# Design review: a minibinder against a bacterial CBS-domain protein

Target, a putative bacterial signal transduction protein with CBS domains: MKIREMMTKETRSVSPDTPVIEVAGLMRLHDIGVVPVVEDGRIVGMLTDRDIVLQVVADGDDPRSTVVRDVMSTGSISVNENQEVDEAVALMEKYQVRRLPVLNADSKLVGIVSLGDIAVDVHAGLSGKVLKEVSEPAAPRL

Starting design, a 66-residue minibinder: MSEEEAERAVRKIFKIKGINDEEDFKKFVELIKKRGLSARLVLYILVEEGKLSEKEREEIYKALKQ

This is the structural model for those sequences.
């Protein structure tokens, strides 16, 4: 299965110099929890709503003067939309990240692939049926 | 073959979770095959999503290596 079949289509990004308050506004307006950070046409990091809460709000910093560069998860790790899903999962495991930016052949941002989206159907039988069978056992388990 | 190993892993997962539905087993195996996921990556996903405990993953790994 190709990554483009599992990814969330997303072309919105921010720069490292964008004030965090503007990123929070984008997140609210578009109902998104993560934005890629792009500088000179290249992925240089990722910023999540959790990063803003933990590294700006909790630290008592001013989101109007704090910029993305100061709080983003730095890194250029990305995947191509034509790569396989298992390659994305292996990279997420290796680098201990739950999301990766997805690029096209021209190195342009086309989406975000997340471990949660990959997992939605993987656990469908476990989340629904397991809870019911454990709660209502027909026979004792040893 | 990695396909057989993934199927064995799903069987062990279903056993530990008390799932007896053969249709759900077949659907789960088909999904894993379609996504090209190894047994290791399936277990990683399930632990990270809170659907499998670390202890349960260790039990499955021991069973698969025997």
């Amino acid at each position: 299965m190709k990554i483009r079949e599992m990814m969330t289509k997303e072309t919105r990004s921010v720069s490292p110099d964008t004030p965090v308050i503007e990123v929070a506004g984008l997140m609210r307006l578009h109902d998104i929890g993560v934005v890629p950070v792009v500088e000179d046409g290249r992925i240089v990091g990722m910023l999540t709503d959790r990063d803003i809460v933990l590294q700006v709000v909790a630290d008592g910093d001013d989101p109007r003067s704090t910029v993305v560069r100061d709080v983003m998860s730095t890194g250029s790790i990305s995947v191509n939309e034509n790569q396989e899903v298992d390659e994305a999962v292996a990279l997420m495991e290796k680098y201990q990240v739950r999301r990766l930016p997805v690029l096209n052949a021209d190195s342009k941002l086309v989406g975000i692939v997340s471990l949660g989206d990959i997992a939605v159907d993987v656990h469908a039988g476990l989340s629904g049926k397991v809870l019911k069978e454990v709660s209502e056992p027909a026979a004792p388990r040893l | 073959m990695s396909e057989e190993e993934a199927e064995r892993a799903v069987r062990k997962i279903f056993k530990i979770k008390g799932i007896n539905d053969e249709e759900d087993f077949k659907k789960f195996v088909e999904l894993i095959k379609k996504r090209g996921l190894s047994a290791r990556l399936v277990l990683y996903i399930l632990v990270e999503e809170g659907k499998l405990s670390e202890k349960e993953r260790e039990e499955i790994y021991k069973a698969l290596k025997q």

The site is largely helical, with a hydrophobic surface formed by target Val89, Leu115, Ala119, Val122, Leu126 and Val130. Target Asp86, Glu93, Arg98 and Asp121 supply charged partners. In the starting design, binder helix 1 lies against target Leu126 and Val130, helix 2 against Asp121 and Val122, and helix 3 across Val89 and Leu115.

All structures and binding outcomes here come from computer modelling, not measurement. Every swap is in the binder, and each variant is built on and compared with the current lead, the best design up to that point.

## Helix 1 and the loop after it

Lys17Leu is expected to be a weaker binder than the starting design. Binder Lys17 rests against target Val130, whereas the leucine variant cannot be placed reliably on the target. Leucine might seem a natural partner for valine, and the contacts do not explain the loss.

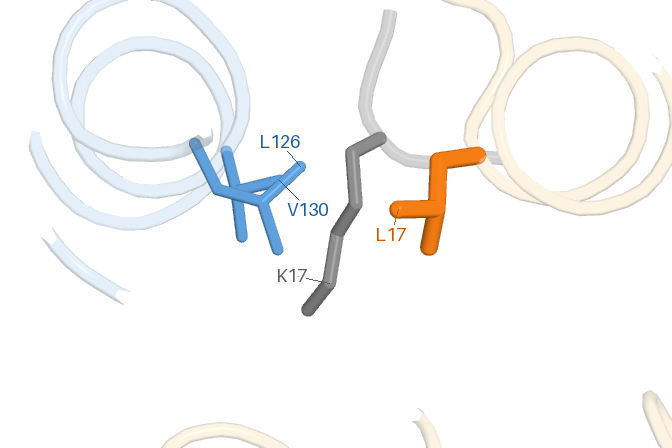
Lys17Leu near target Leu126 and Val130, with the old side chain in gray, the new one in orange and target residues in blue. Dashes in these pictures mark polar contacts in a single prediction; the text follows the consensus of the predictions, so the two can differ.

Asp21Ile is far inferior by the score. Binder Asp21 has no lasting contact with the target, and the variant's binding mode is uncertain. Aspartate often stabilizes turns and helix starts, so a branched hydrophobic replacement may disturb the binder's own loop.

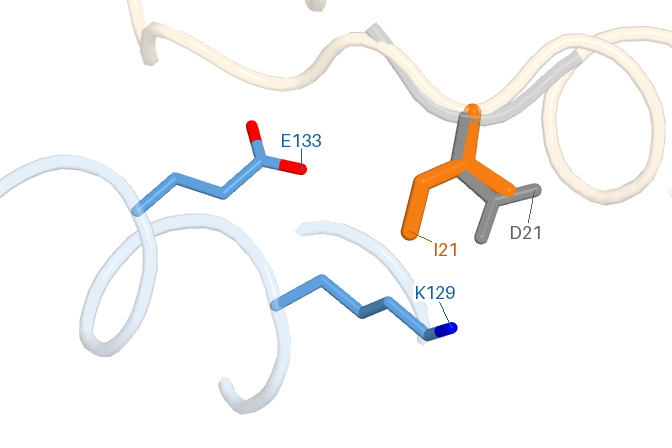
Asp21Ile laid onto the earlier design's pose, with target Lys129 and Glu133.

With Ile19Tyr, the design is expected to be a weaker binder. Binder Ile19 contacts target Leu126 and Val130 from the loop, but tyrosine keeps only Leu126, and the binder shifts. Binder Lys17 leaves target Val130, Lys34 leaves target Met1, and Arg35 loses its hydrogen bond to the target Ile118 backbone. The ring is probably too bulky for this spot.

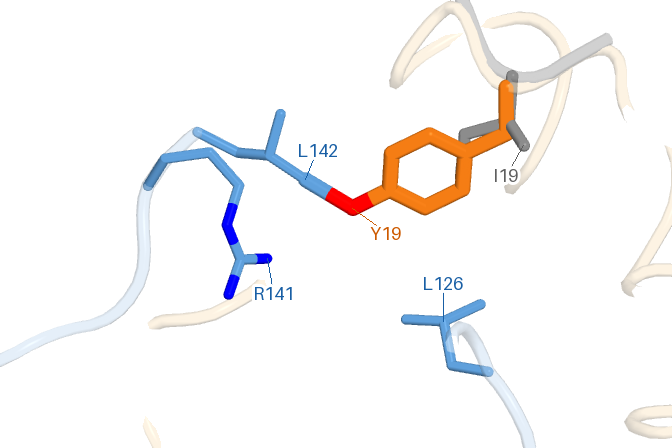
Ile19Tyr with the old binder laid onto the new pose, showing target Leu126, Arg141 and Leu142.

## Helix 3 and the loop before it

Leu41Met is inferior by the score. Both side chains sit against target Asp86 and Val89, so the contacts offer no explanation. Branched leucine may fit more snugly than flexible methionine.

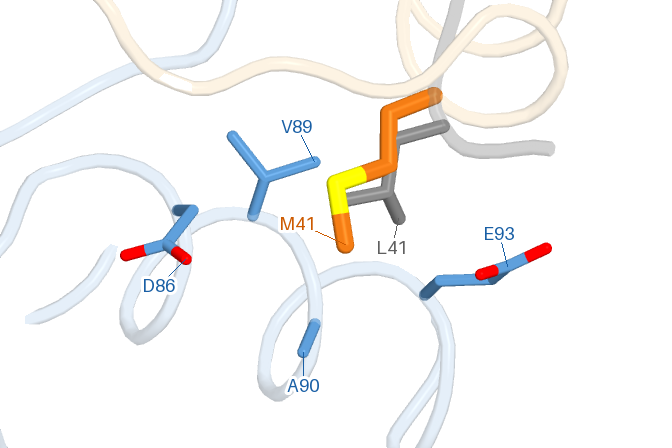
Leu41Met beside target Asp86, Val89, Ala90 and Glu93.

Leu37Tyr is expected to be a stronger binder and becomes the current lead. Binder Leu37 lies against target Asp86, while tyrosine reaches target Met1, Val85, Asp121 and Val122 and hydrogen-bonds to Asp121. A ring with a polar tip plausibly suits this mixture of hydrophobic and acidic groups.

The binder also repositions. Its Ser38 now hydrogen-bonds to target Asp86 through backbone and side chain, and its Arg35 backbone bonds to that of target Met1. In exchange, binder Lys17 gives up target Val130, Lys34 gives up target Met1, and Arg35 loses its bond to target Ile118.

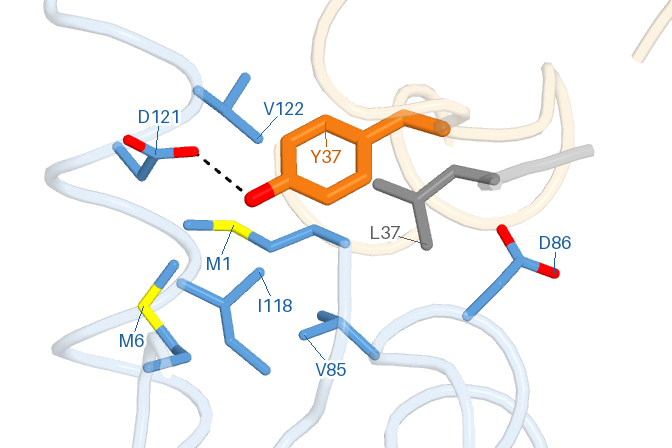
Leu37Tyr among target Met1, Val85, Asp86, Asp121 and Val122.

## Across the binding face

On the Tyr37 lead, Phe14Asn + Lys17Leu is expected to be a much weaker binder. In the lead's orientation, binder Phe14 contacts target Val130 and Lys17 contacts target Val134; the variant has no dependable placement. Trading an aromatic ring for a small amide could remove useful hydrophobic contact, but Lys17Leu is already unfavorable in the starting design, so either swap may contribute.

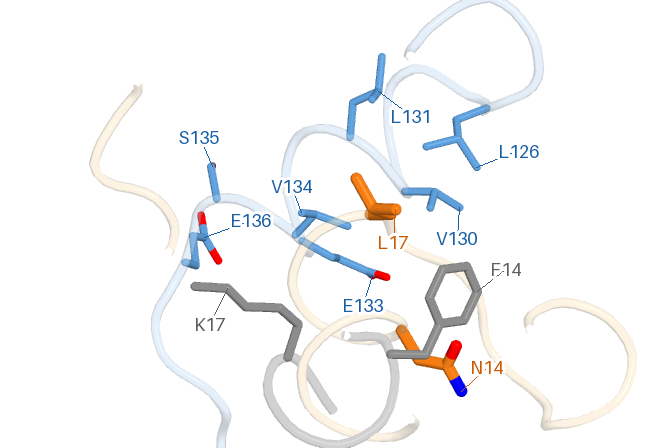
Phe14Asn + Lys17Leu laid onto the earlier design's pose, near target Leu126, Val130 and Val134.

The score rates Leu46Ile + Arg57Val far inferior. Binder Leu46 only grazes target His123, while Arg57, on helix 4, forms a salt bridge with target Glu93. The variant's position is too uncertain to assign contacts. Valine cannot make that bridge, and both new residues branch close to the backbone, which tends to be unfavorable in helices. Either effect could matter.

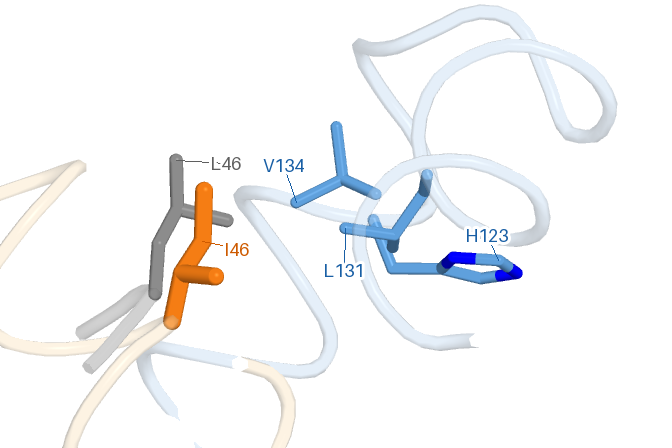
Leu46Ile with target His123, Leu131 and Val134.

A much weaker binder is expected from Leu31Ile + Ser38Ala. In the lead, binder Leu31 meets target Val122 and Ser38 hydrogen-bonds to target Asp86, but no reliable arrangement emerges for the variant. Losing the serine hydroxyl is a plausible cost, though it cannot be separated from the change of shape on helix 2.

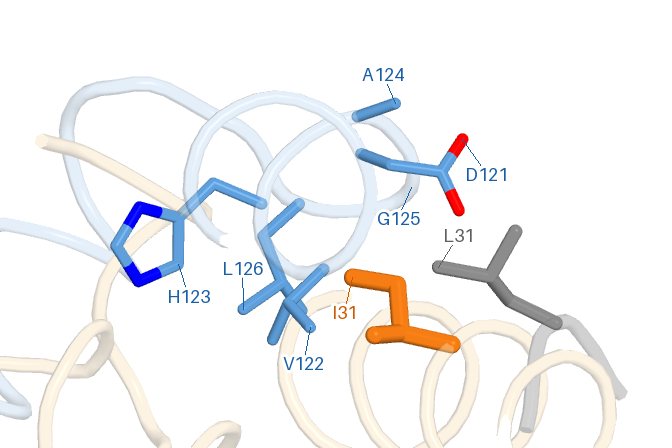
Leu31Ile laid onto the earlier design's pose, beside target Asp121 through Leu126.

Gly18Glu + Glu49Ser is far inferior by the score. Binder Gly18 has no consistent target partner, and Glu49 lies against target Ala119 and His123. How the variant sits is unresolved. The loop may need glycine's flexibility, or serine may be too short to replace glutamate.

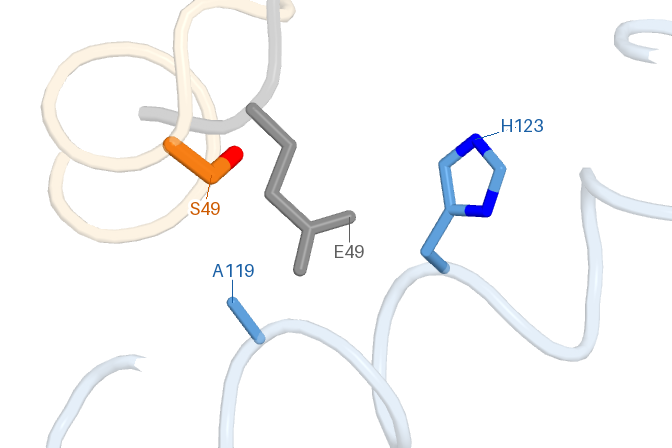
Glu49Ser with target Ala119 and His123.

Phe14Ile is expected to be a much weaker binder. The binder's phenylalanine reaches target Val130, whereas isoleucine makes no persistent contact with the target. Since both are hydrophobic, this single swap suggests that the ring's reach or shape is what counts.

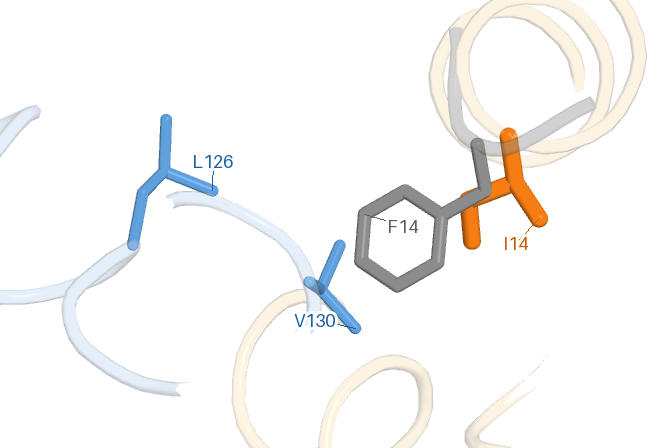
Phe14Ile with target Leu126 and Val130.

## Charged side chains around the site

Lys51Leu is about level by the score and is not adopted at this stage. Binder Lys51, in the loop after helix 3, only brushes target Leu131 and Val134, while leucine settles against target His123, Val134 and Ser135. Elsewhere, binder Leu31 loses its packing with target Val122, as does Arg35 with target Asp121. These gains and losses may cancel.

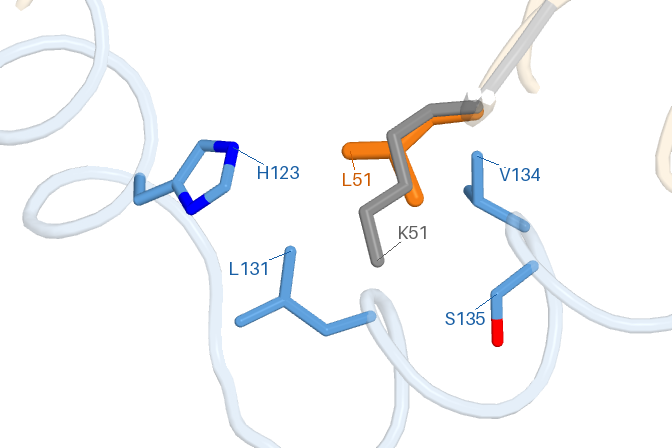
Lys51Leu among target His123, Leu131, Val134 and Ser135.

Lys27Arg leaves expected binding essentially unchanged, and the lead keeps its lysine. Either side chain makes only glancing contact with target Gly125, consistent with a peripheral position that tolerates another positive residue.

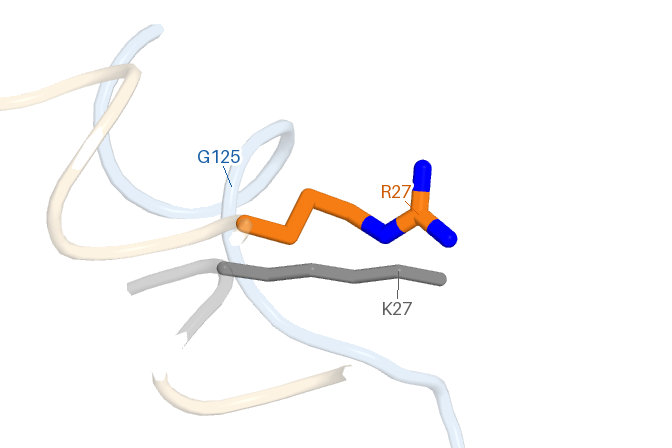
Lys27Arg beside target Gly125.

Lys27Leu + Gly50Gln is expected to be a far weaker binder. Binder Lys27 scarcely reaches target Gly125 and Gly50 has no regular partner, so lost contacts do not explain why the variant cannot be placed with confidence. The cause may be the removal of a surface charge, or of a glycine that lets the chain turn after helix 3.

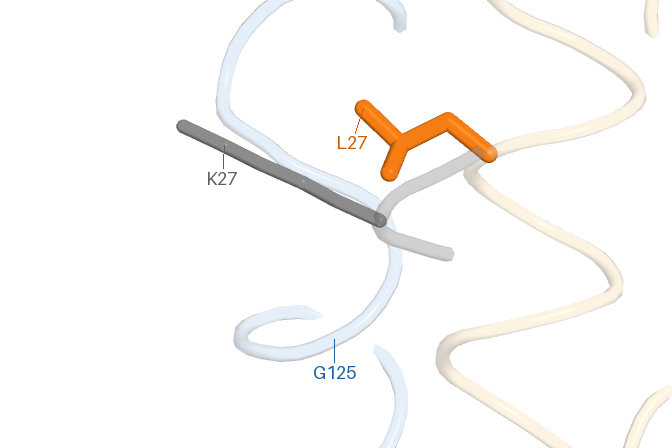
Lys27Leu beside target Gly125.

By the score, Arg40Lys + Lys51Leu is far inferior. The salt bridge from binder Arg40 to target Glu93 dwindles to a faint contact with lysine. Binder Leu51 meets target His123 and Val134, and Phe14 gains target Leu126. However, binder Leu31 leaves target Val122, Tyr37 leaves target Val85, and the Ser38 backbone loses its bond to target Asp86. Because Lys51Leu alone is neutral on this lead, the likely cause is Arg40Lys, by itself or in combination. Lysine keeps the charge but lacks arginine's reach and hydrogen-bonding geometry.

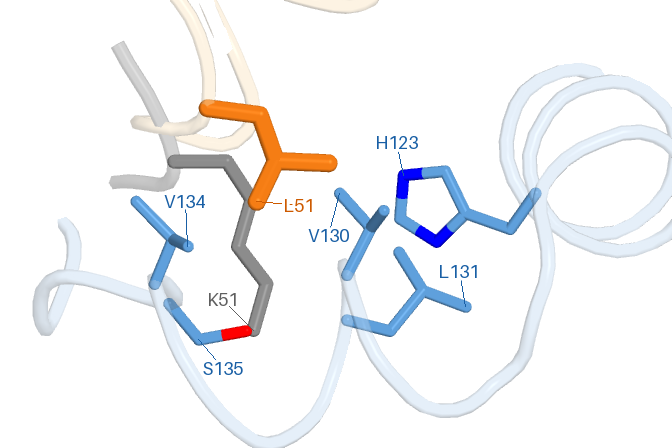
Lys51Leu with target His123, Val130, Leu131, Val134 and Ser135.

Ile13Thr + Arg57Lys is expected to be a much weaker binder. Neither residue at binder position 13 holds a target contact. At position 57, lysine loses the salt bridge to target Glu93, while binder Lys51 picks up target His123. This again suggests a preference for arginine opposite Glu93, although threonine could also unsettle helix 1.

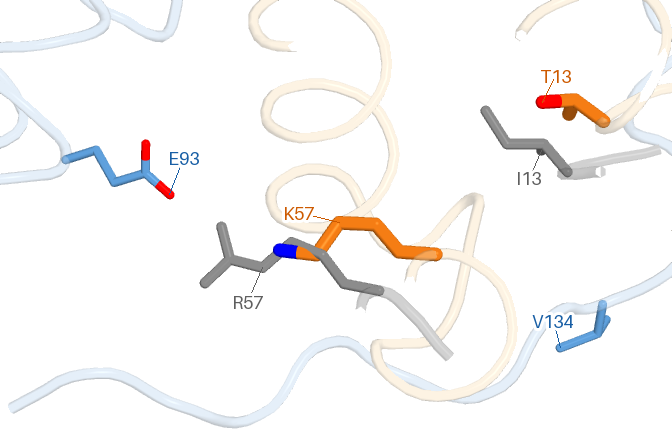
Ile13Thr + Arg57Lys with target Glu93 and Val134.

## The target stretch from Asp121 to Ser135

Asp24Glu + Leu31His is superior by the score, and both swaps join Tyr37 in the current lead. Binder Asp24 hardly reaches target Ser127, but the longer glutamate hydrogen-bonds to its side chain and backbone and contacts target Val130. At binder position 31, leucine's contact with target Val122 gives way to a histidine that bonds to the target Asp121 backbone and lies against Ala124 and Gly125.

Binder Phe14 also gains target Leu126, and Lys51 gains target His123. Both helix 2 swaps appear to satisfy exposed polar groups on the target, but neither is tested alone, so their shares of the gain are unknown.

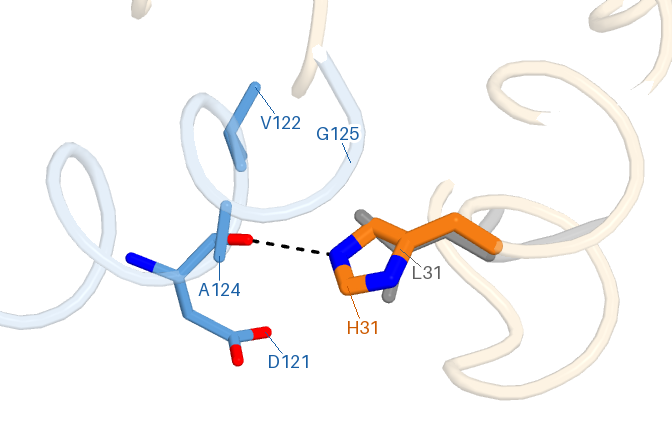
Leu31His with target Asp121, Val122, Ala124 and Gly125.

Adding Leu46Phe + Lys51Leu is expected to give a stronger binder, and both swaps are kept. Binder Leu46 skims target His123, and phenylalanine extends this light contact to target Val122 and Leu126. Binder Leu51 retains lysine's contacts with target Val134 and Ser135 but not His123. Meanwhile, binder His31 gains a hydrogen bond to the target Gly125 backbone, and Tyr44 loses target Val89.

The local contacts do not clearly explain the gain, which may reflect a subtle change in fit. Lys51Leu is neutral on an earlier lead, but the background differs here, so Phe46 cannot take sole credit.

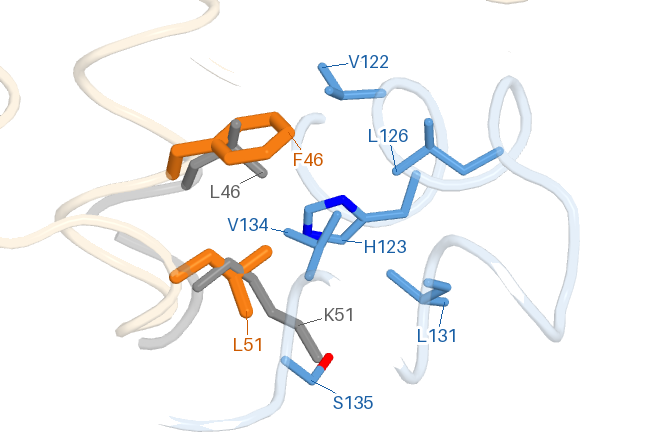
Leu46Phe + Lys51Leu with target Val122, His123, Leu126, Val134 and Ser135.

## What the target wants from a binder

The best design carries Asp24Glu + Leu31His + Leu37Tyr + Leu46Phe + Lys51Leu. It is expected to be a much stronger binder than the starting design, and its interface is predicted with confidence.

Final sequence: MSEEEAERAVRKIFKIKGINDEEEFKKFVEHIKKRGYSARLVLYIFVEEGLLSEKEREEIYKALKQ

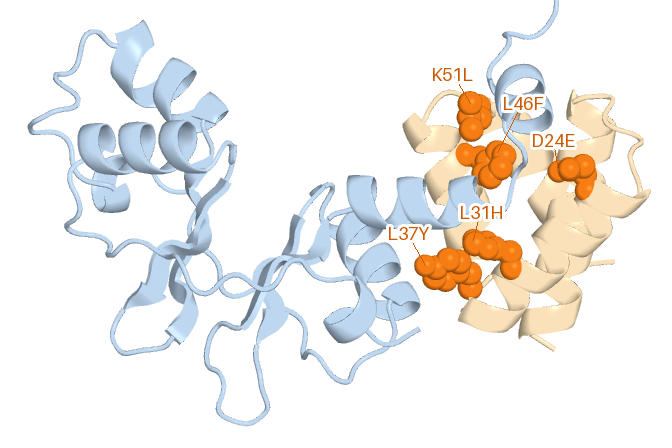
The whole final complex, with the target in pale blue, the binder in pale orange and side chains that differ from the start as orange spheres.

The predictions favor a hydrophobic face with particular shapes: aromatic Phe14 and compact Ile19 on the binder opposite target Leu126 and Val130, and Leu41 opposite target Val89. Binder Phe28, Tyr44 and Ile45 complete this face, though no variant tests them. The clearest single gain is binder Tyr37, which combines ring packing with a hydrogen bond to target Asp121.

Around that face, the predictions favor polar side chains that reach their partners. Binder Glu24 and His31, favored as a pair, bond along the target from Asp121 to Ser127, and Ser38 serves target Asp86. Binder Arg40 and Arg57 bridge to target Glu93, and Glu48 and Glu49 to target Arg98. With these in place, hydrophobic Phe46 and Leu51 are favored together.

The predictions argue against isoleucine at binder positions 14 and 21, leucine at 17, tyrosine at 19 and methionine at 41. More tentatively, since the evidence comes from paired swaps, they also discourage replacing the binder's loop glycines or using lysine in place of the arginines that face target Glu93.